Designing a minibinder against endoribonuclease YbeY

The target is endoribonuclease YbeY from Alkaliphilus oremlandii.

Target sequence: MELLIDNRQDRYEITDALIELINKAVEACLIYEGWEIDYEVSLSFVDNQEIQALNHTYRGKDYATDVLSFPLIEENQGLDLEEKLLGDIVISVEKAAEQAKEYNHSFEREMGFLVVHSMFHLMGYDHDHDEATADMRKREEAVLTAINLLR

Starting binder sequence: MKVKVEKSNDPISSFFFHLRILVRPAIRELKKFIRKNPGASLEEILKVIEELLKEIYEKLEEYVKQQ

Modelled complex:
Amino acid sequence: MELLIDNRQDRYEITDALIELINKAVEACLIYEGWEIDYEVSLSFVDNQEIQALNHTYRGKDYATDVLSFPLIEENQGLDLEEKLLGDIVISVEKAAEQAKEYNHSFEREMGFLVVHSMFHLMGYDHDHDEATADMRKREEAVLTAINLLR
Amino acid sequence: MKVKVEKSNDPISSFFFHLRILVRPAIRELKKFIRKNPGASLEEILKVIEELLKEIYEKLEEYVKQQ
Repeated sequence: MELLIDNRQDRYEITDALIELINKAVEACLIYEGWEIDYEVSLSFVDNQEIQALNHTYRGKDYATDVLSFPLIEENQGLDLEEKLLGDIVISVEKAAEQAKEYNHSFEREMGFLVVHSMFHLMGYDHDHDEATADMRKREEAVLTAINLLR
Repeated sequence: MKVKVEKSNDPISSFFFHLRILVRPAIRELKKFIRKNPGASLEEILKVIEELLKEIYEKLEEYVKQQ
């Protein structure tokens, strides 16, 4: 498994410990779903200004969100058989820090959650109705428990 | 397991970041069209590509204007 990190902000330090936690989270998502672990994931850390610009461009919304996911894999139908890049995850570190404080979590715990949440989106899960939302939250909790996020 | 970390925040890097983010969903939409339309002609596929490229250009043009 390869994690491609593009750190595009200087508001928060991206520590080696955080990167290791994110690697564990990505691998745990793949293992939980029975996927091979030879995939690649692109992860970009941005500030609120940059994620707001992306959110405007892609969704027509003028606010900073915590994370955006851009899957590259579409159904396993011939064209995706050799594709190892799952897609892009873009996280606002400012929103993550704000949410960590609001939820009384460590910054690392919040970043781990956003990564797990985004990974399931890249893997094809969605929030389009209540049963799908509950199923996705169950998967998220299982992975977070398995990697023991105590911060 | 491999981790590559780069720092990049200059205007050209930002342009390519936005381009990358625009292109990848377009590729996925093209894959989806082909999967759902296995009988589509090459001409029909080319028209889808043309519309996707137009959308990418328009969004990238708007991004550049906001800089």

All structures and binding outcomes here are computed predictions, and none has been tested by experiment.

Step 1. The starting binder is the first incumbent, meaning the best design so far, and each step mutates the current incumbent. Lys59, in the binder's second helix, rests against target Thr57. What does Lys59Arg do? Prediction: affinity is essentially unchanged, and the incumbent stays. Arginine keeps the contact and adds a hydrogen bond to the backbone of target Thr57. Either long, positive side chain seems to serve here.

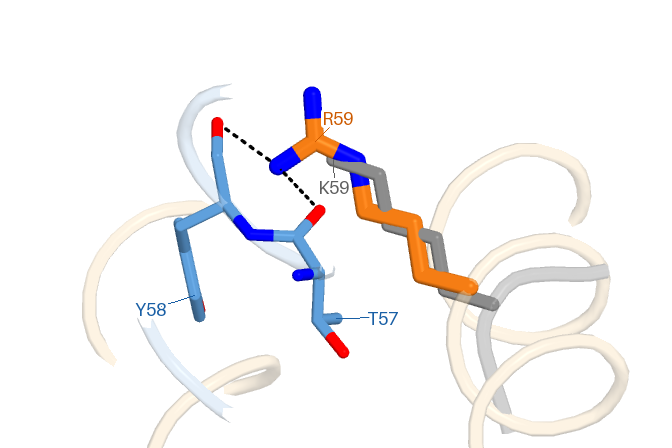
Lys59Arg beside target Thr57 and Tyr58, with the old side chain in gray, the new one in orange and target residues in blue. These views use one predicted model apiece and draw its polar contacts as dashes; a bond that most other predictions lack is treated as absent in the text.

Step 2. His18, in the binder's first helix, lies against target Leu54, while Lys59 meets target Thr57. How do His18Val and Lys59Thr fare together? Prediction: the pair underperforms in silico and is dropped. The model cannot place this binder reliably, so there are no new contacts to read. Valine and threonine both branch close to the backbone, which may unsettle the helices, but neither mutation can be singled out.

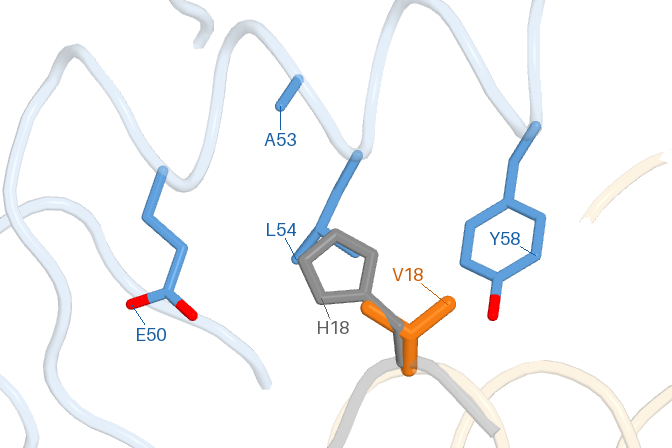
His18Val with target Glu50, Ala53, Leu54 and Tyr58.

Step 3. Arg28, further along the first helix, lies across the target loop from Pro71 to Glu74 and hydrogen-bonds to the backbone of Ile73 in that loop. What follows from Arg28Asp? Prediction: the variant binds more weakly, so the incumbent stands. Again, no dependable bound arrangement emerges. Aspartate probably lacks the reach to cover the loop, and it would bring negative charge toward target Glu74.

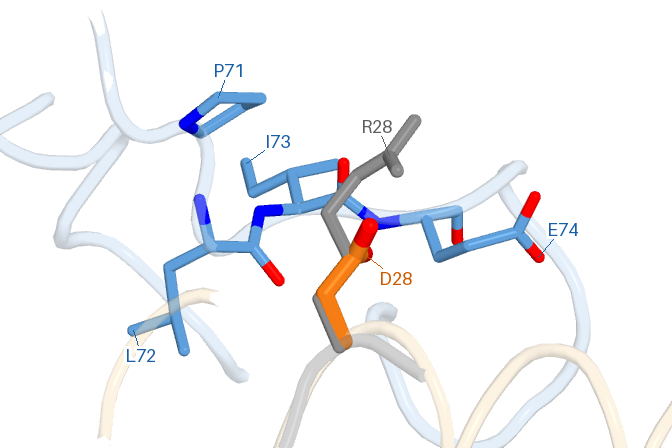
Arg28Asp, laid onto the earlier design's pose, with target Pro71, Leu72, Ile73 and Glu74.

Step 4. Binder Arg24, in the first helix, touches target Leu72 and Leu85 and forms a salt bridge with target Asp88. What is the effect of Arg24His? Prediction: the mutation is expected to enhance affinity, and this design becomes the incumbent. Histidine keeps target Leu72, gives up Leu85 and hydrogen-bonds to Asp88. Binder Arg20 now sits snugly against target Asp88, and binder Arg28 gains a salt bridge to target Glu74, though binder Ser13 loses its hydrogen bond to target Arg8. A compact polar ring may share the space around the aspartate with Arg20 more comfortably than a second arginine does.

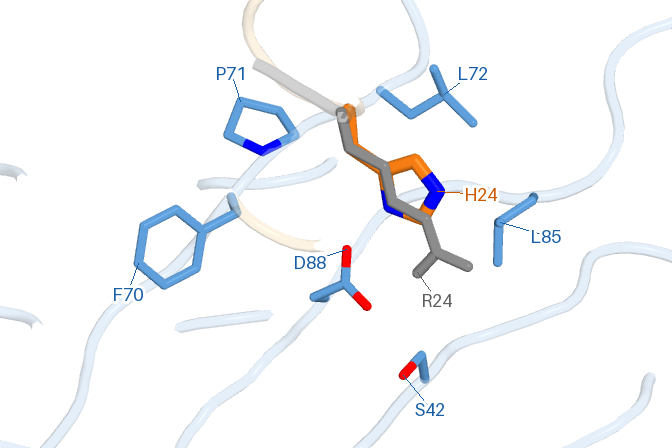
Arg24His with target Ser42, Phe70, Leu72, Leu85 and Asp88.

Step 5. Glu6, in the binder's N-terminal segment, makes backbone hydrogen bonds with target Ile5 and Asn7. Binder Arg28 spans the target's Pro71 to Glu74 loop. How does the binder respond to Glu6Leu with Arg28Val? Prediction: it binds more weakly, and neither mutation is kept. Leucine preserves the backbone bonds and adds contact with target Leu4. Valine reaches only target Leu72, forfeiting the hydrogen bond to Ile73 and the salt bridge to Glu74. Those losses are the likelier cause, in keeping with step 3, although the pairing leaves this unproven.

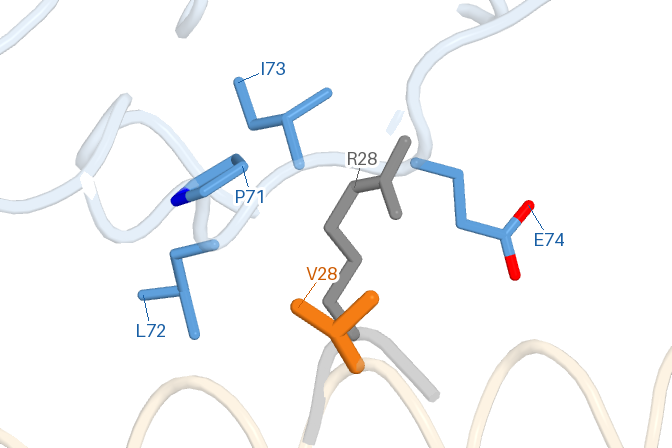
Arg28Val with target Pro71, Leu72, Ile73 and Glu74.

Step 6. In the binder's first helix, Ser14 hydrogen-bonds to target Arg8, while Arg20 hydrogen-bonds to target Ser44 and forms a salt bridge with target Asp88. What comes of Ser14Phe plus Arg20Ala? Prediction: the combination is expected to reduce affinity and is set aside. Phenylalanine settles against target Arg8 and Glu50, but alanine only grazes target Asp88. The added packing apparently cannot pay for the polar bonds lost at both positions, and each mutation's share is unknown.

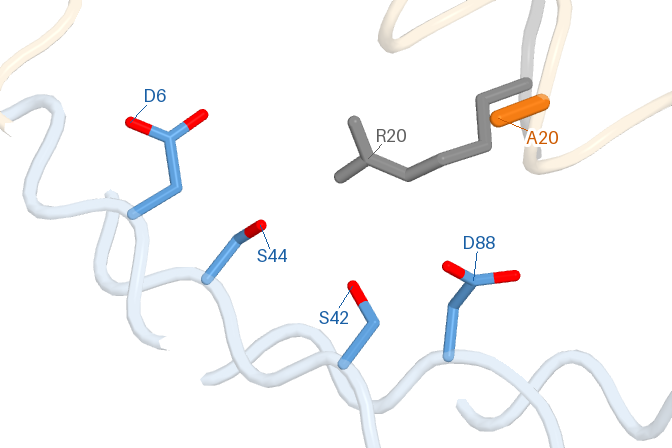
Arg20Ala with target Asp6, Ser42, Ser44 and Asp88.

Step 7. Binder Glu6 pairs with target Ile5 and Asn7 through its backbone. What happens with Glu6Ala? Prediction: the variant performs on a par with the incumbent, which remains. The backbone bonds survive, and binder Arg20 picks up a hydrogen bond to target Ser42. Since the pairing uses main-chain atoms, the glutamate side chain seems dispensable.

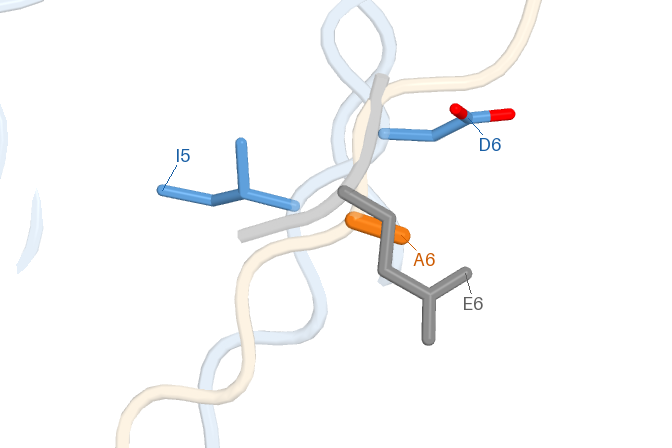
Glu6Ala with target Ile5 and Asp6.

Step 8. Lys7, also in the binder's N-terminal segment, only brushes target Asn7. Where does Lys7Glu leave the design? Prediction: affinity stays about level, and the mutation is not adopted. Glutamate is just as loosely engaged. Binder Arg20 loses its close packing with target Asp88, and binder Arg28 its salt bridge to target Glu74, without evident cost. The sign of the charge at position 7 appears to matter little.

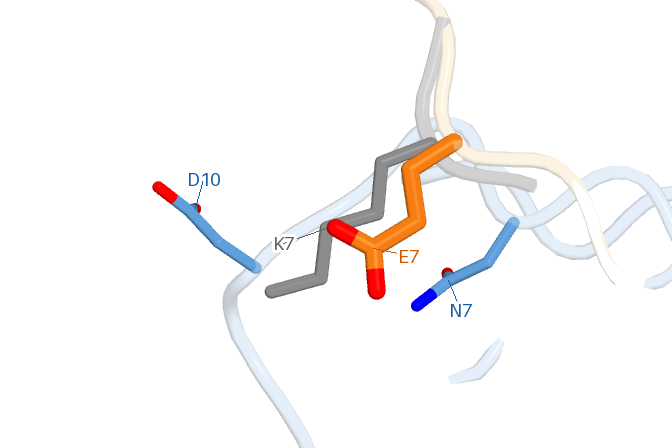
Lys7Glu with target Asn7 and Asp10.

Step 9. The incumbent still has Lys7, with its glancing contact to target Asn7. What does Lys7Leu bring? Prediction: this variant outperforms the incumbent in silico and replaces it. Leucine lies against target Arg8 and Gln9. Binder Val5 gains contact with target Asn7, binder Asn9 with target Arg8, and binder Arg20 forms a salt bridge with target Asp6. Meanwhile, binder Lys2 and Lys4 lose backbone bonds to target Leu3 and Ile5. A nonpolar side chain probably nestles against the carbon stems of these polar target residues, shifting the segment's grip toward their loop.

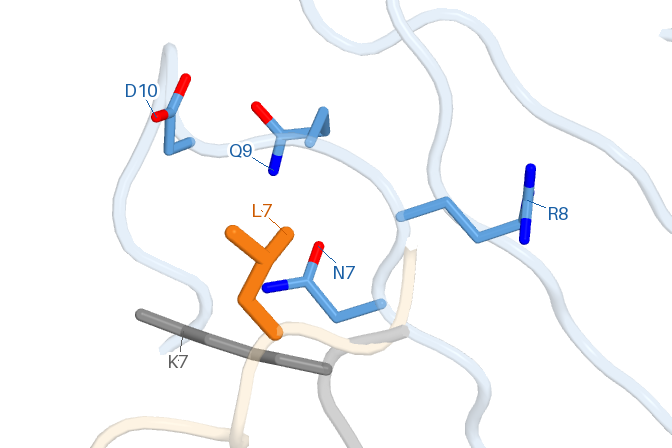
Lys7Leu with target Asn7, Arg8, Gln9 and Asp10.

Step 10. Lys32, late in the binder's first helix, leans on target Glu74. How does Lys32Arg compare? Prediction: there is no appreciable change in affinity, so lysine stays. Arginine holds the contact and adds a salt bridge to target Glu74. An exposed ion pair competes with water, which may explain why it adds so little.

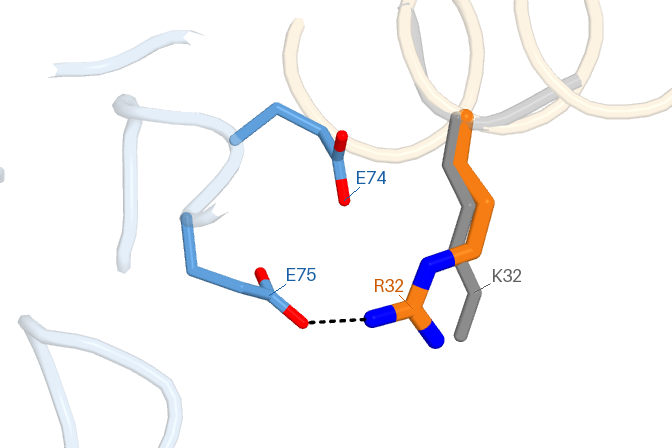
Lys32Arg with target Glu74 and Glu75.

Step 11. Neighboring binder Lys31 also touches target Glu74 in the incumbent. What is the result of Lys31Asp? Prediction: the variant underperforms in silico and is discarded. Aspartate contacts target Leu79 instead. Binder Arg35 loses its salt bridge to target Glu74, while binder Arg28 regains one. This target loop is rich in acidic residues, so replacing a positive charge with a negative one probably introduces repulsion.

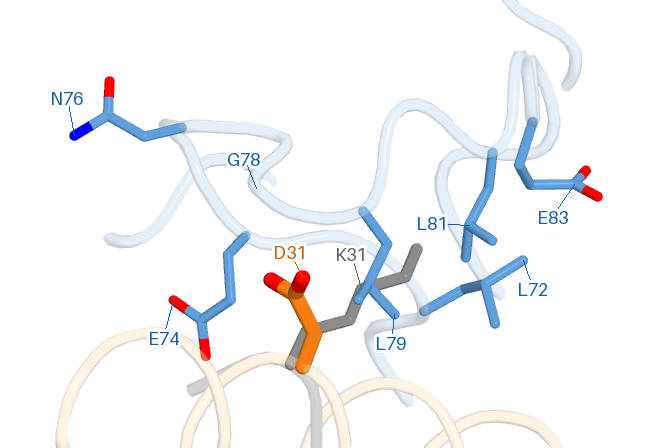
Lys31Asp with target Leu72, Glu74, Leu79 and Glu83.

Step 12. Binder His18 rests on Leu54 in a target helix. How does His18Glu play out? Prediction: binding is about as tight as before, and the incumbent is retained. Glutamate sits close to the like charge of target Glu50, while binder Lys31 gains a salt bridge to target Glu83. The contacts do not clearly explain why the nearby negative charge is tolerated.

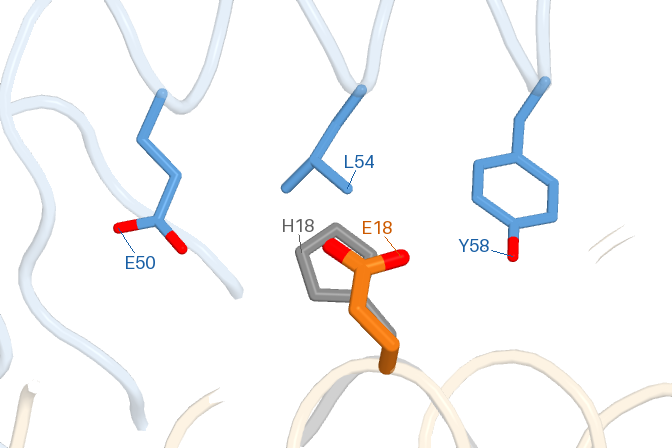
His18Glu with target Glu50, Leu54 and Tyr58.

Step 13. In the middle of the binder's first helix, Leu22 touches target Tyr58 and Pro25 touches target Phe70. What do Leu22Ala and Pro25Val do jointly? Prediction: the design binds more tightly and takes over as incumbent, carrying both mutations. Position 22 makes a backbone hydrogen bond to target Tyr58, and valine contacts both aromatic rings. Binder Phe17 gains contact with target Val46, and binder His18 hydrogen-bonds to target Glu50. Binder Arg28 trades some loop packing for a salt bridge to target Glu74, and binder Ile21 leaves target Leu54. Removing proline may steady the helix while alanine makes room at the tyrosine, but the credit belongs to the pair.

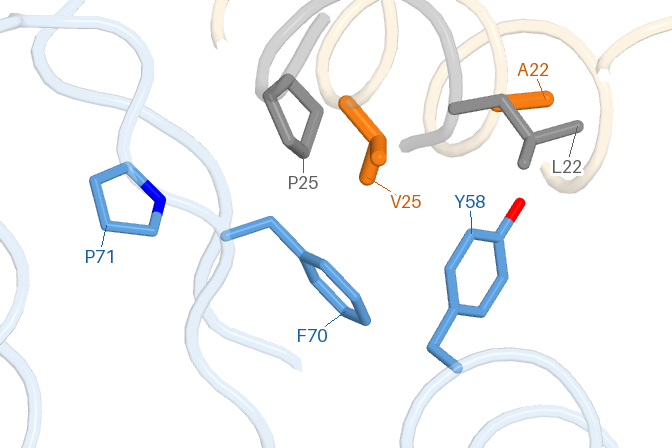
Leu22Ala and Pro25Val with target Tyr58, Phe70 and Pro71.

Step 14. Binder Leu7 lies against target Arg8 and Gln9. What does its isomer do in Leu7Ile? Prediction: the two perform comparably in silico, and leucine is kept. Isoleucine shifts to target Gln9 and Asp10, while binder Ser13 forms hydrogen bonds with target Arg8. Nonpolar bulk seems to count for more here than exact shape.

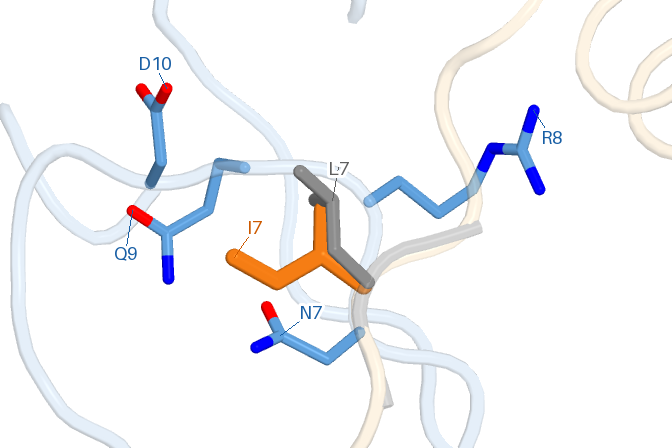
Leu7Ile with target Asn7, Arg8, Gln9 and Asp10.

Step 15. Phe17, in the binder's first helix, sits among target Arg8, Ser44, Val46, Glu50, Leu54 and Val90. What happens on making Phe17Ile? Prediction: the variant binds far more weakly and is rejected. Isoleucine retains only target Arg8 and Val90, and new contacts from binder Met1 and Val3 do not compensate. The broad aromatic ring probably fills a pocket that a smaller, branched side chain leaves partly empty.

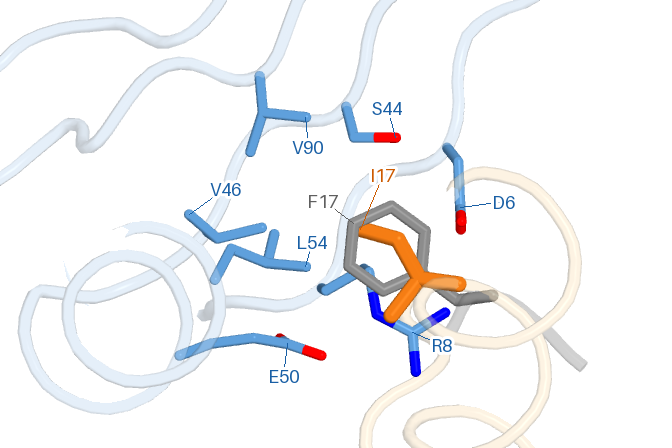
Phe17Ile with target Arg8, Ser44, Val46, Glu50, Leu54 and Val90.

Step 16. Binder Lys32 still leans on target Glu74. How does Lys32Leu turn out? Prediction: affinity is much the same, and the incumbent holds. Leucine makes no lasting contact with the target, which suggests that the lysine's contact contributes little.

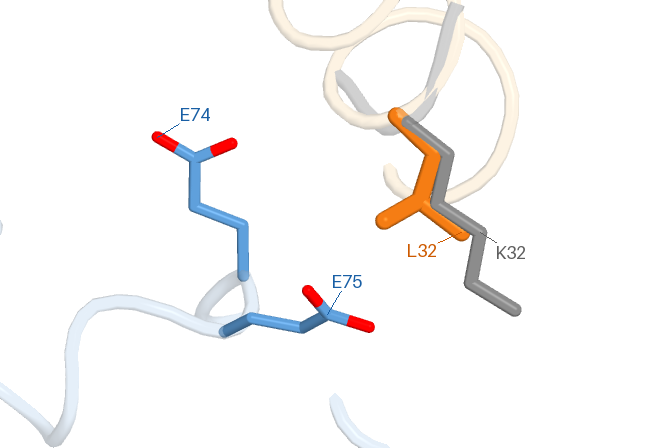
Lys32Leu with target Glu74 and Glu75.

Step 17. Binder Glu6 now only skims target Asn7, while binder Phe17 occupies the pocket lined by target Val46, Leu54 and Val90. What is the effect of Glu6Asp with Phe17Leu? Prediction: the pair is expected to reduce affinity and is not carried forward. Aspartate has no persistent target contact, and leucine reaches only target Arg8 and Glu50. Binder Ser13 and Ser14 gain hydrogen bonds, but binder Leu7 loses its hold on target Arg8 and Gln9. Given step 15, the missing ring is the likelier cause, though a contribution from Glu6Asp cannot be excluded.

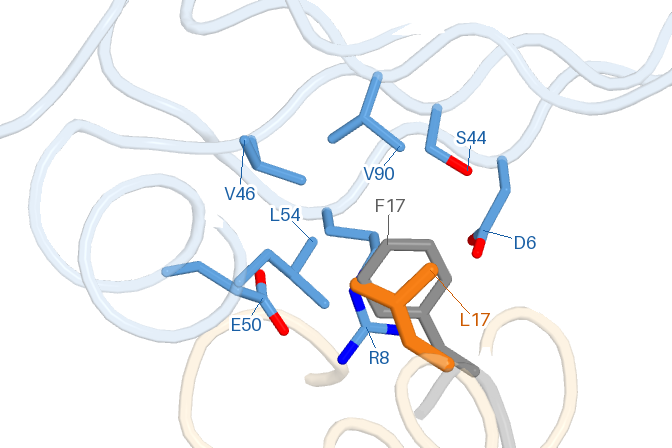
Phe17Leu with target Arg8, Ser44, Val46, Glu50, Leu54 and Val90.

Step 18. Val3, near the binder's N terminus, makes only faint contact with target Asp16. What does Val3Ala do? Prediction: the variant matches the incumbent in silico without displacing it. Alanine settles against target Asp16, but this peripheral contact seems to carry little weight.

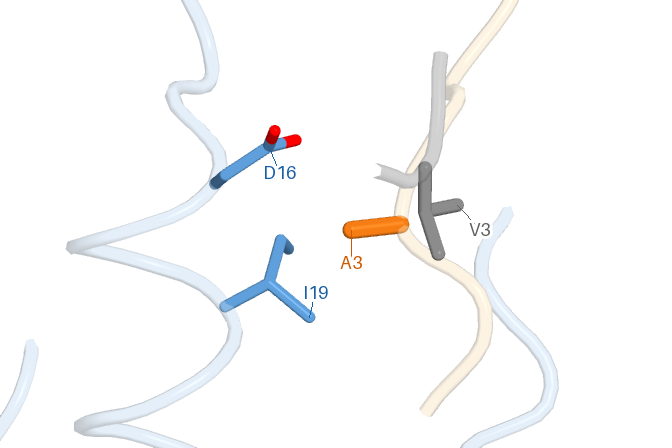
Val3Ala with target Asp16 and Ile19.

Step 19. Binder Lys32 remains in contact with target Glu74. How does the binder fare with Lys32Asn? Prediction: affinity is broadly unaltered, and the incumbent stays. Asparagine scarcely reaches target Glu74. With arginine and leucine also tolerated, position 32 appears to depend little on charge or length.

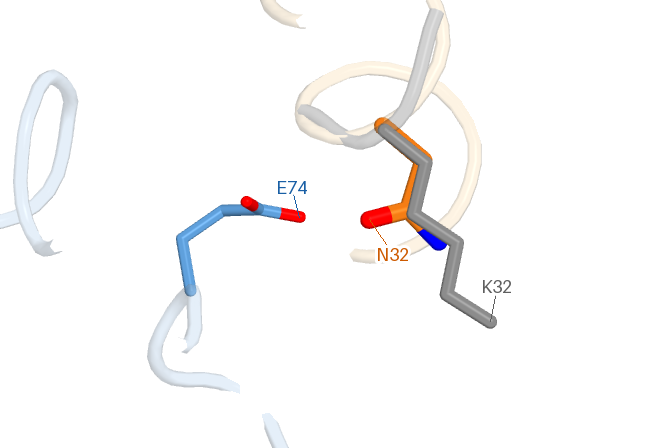
Lys32Asn with target Glu74.

The best design overall comes from step 13 and carries Lys7Leu, Leu22Ala, Arg24His and Pro25Val. It is predicted to bind far more tightly than the starting binder, with a confidently modelled interface.

Final binder sequence: MKVKVELSNDPISSFFFHLRIAVHVAIRELKKFIRKNPGASLEEILKVIEELLKEIYEKLEEYVKQQ

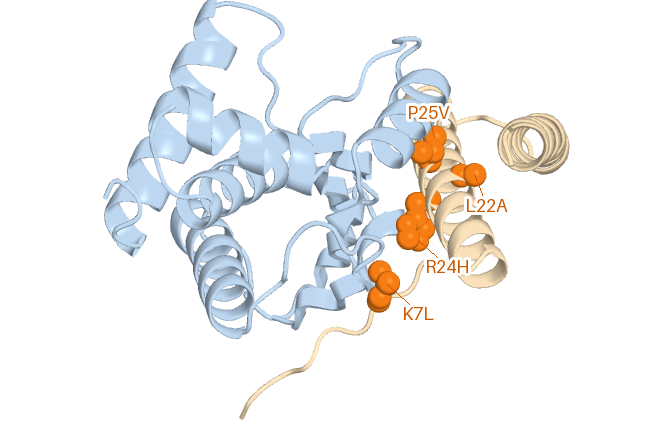
The whole final complex, with the target in pale blue, the binder in pale orange and side chains that differ from the start as orange spheres.

The predictions favor a binder whose first helix carries most of the interface. They prefer phenylalanine at binder position 17, in the pocket around target Val46, Leu54 and Val90. Binder Ile21 and Val25 cover target Tyr58 and Phe70, with Ala22 and Val25 favored as a pair over leucine and proline. At target Asp88, the preferred arrangement combines binder Arg20, which also reaches target Asp6 and Ser44, with a compact histidine at position 24.

The acidic target loop around Glu74 and Asp80 is best met, in these models, by long, positive side chains at binder positions 28 and 31. Binder position 7 favors leucine or isoleucine against the target loop around Gln9. Binder positions 3 and 32 accept the substitutions tried, as do Glu6Ala, His18Glu and Lys59Arg.

The predictions argue against replacing the ring at binder position 17 with a smaller aliphatic side chain and against aspartate at 28 or 31. Shortening Arg20 or Arg28 to a nonpolar residue, or placing valine at 18 and threonine at 59, also looks unfavorable, though that evidence comes only from paired mutations.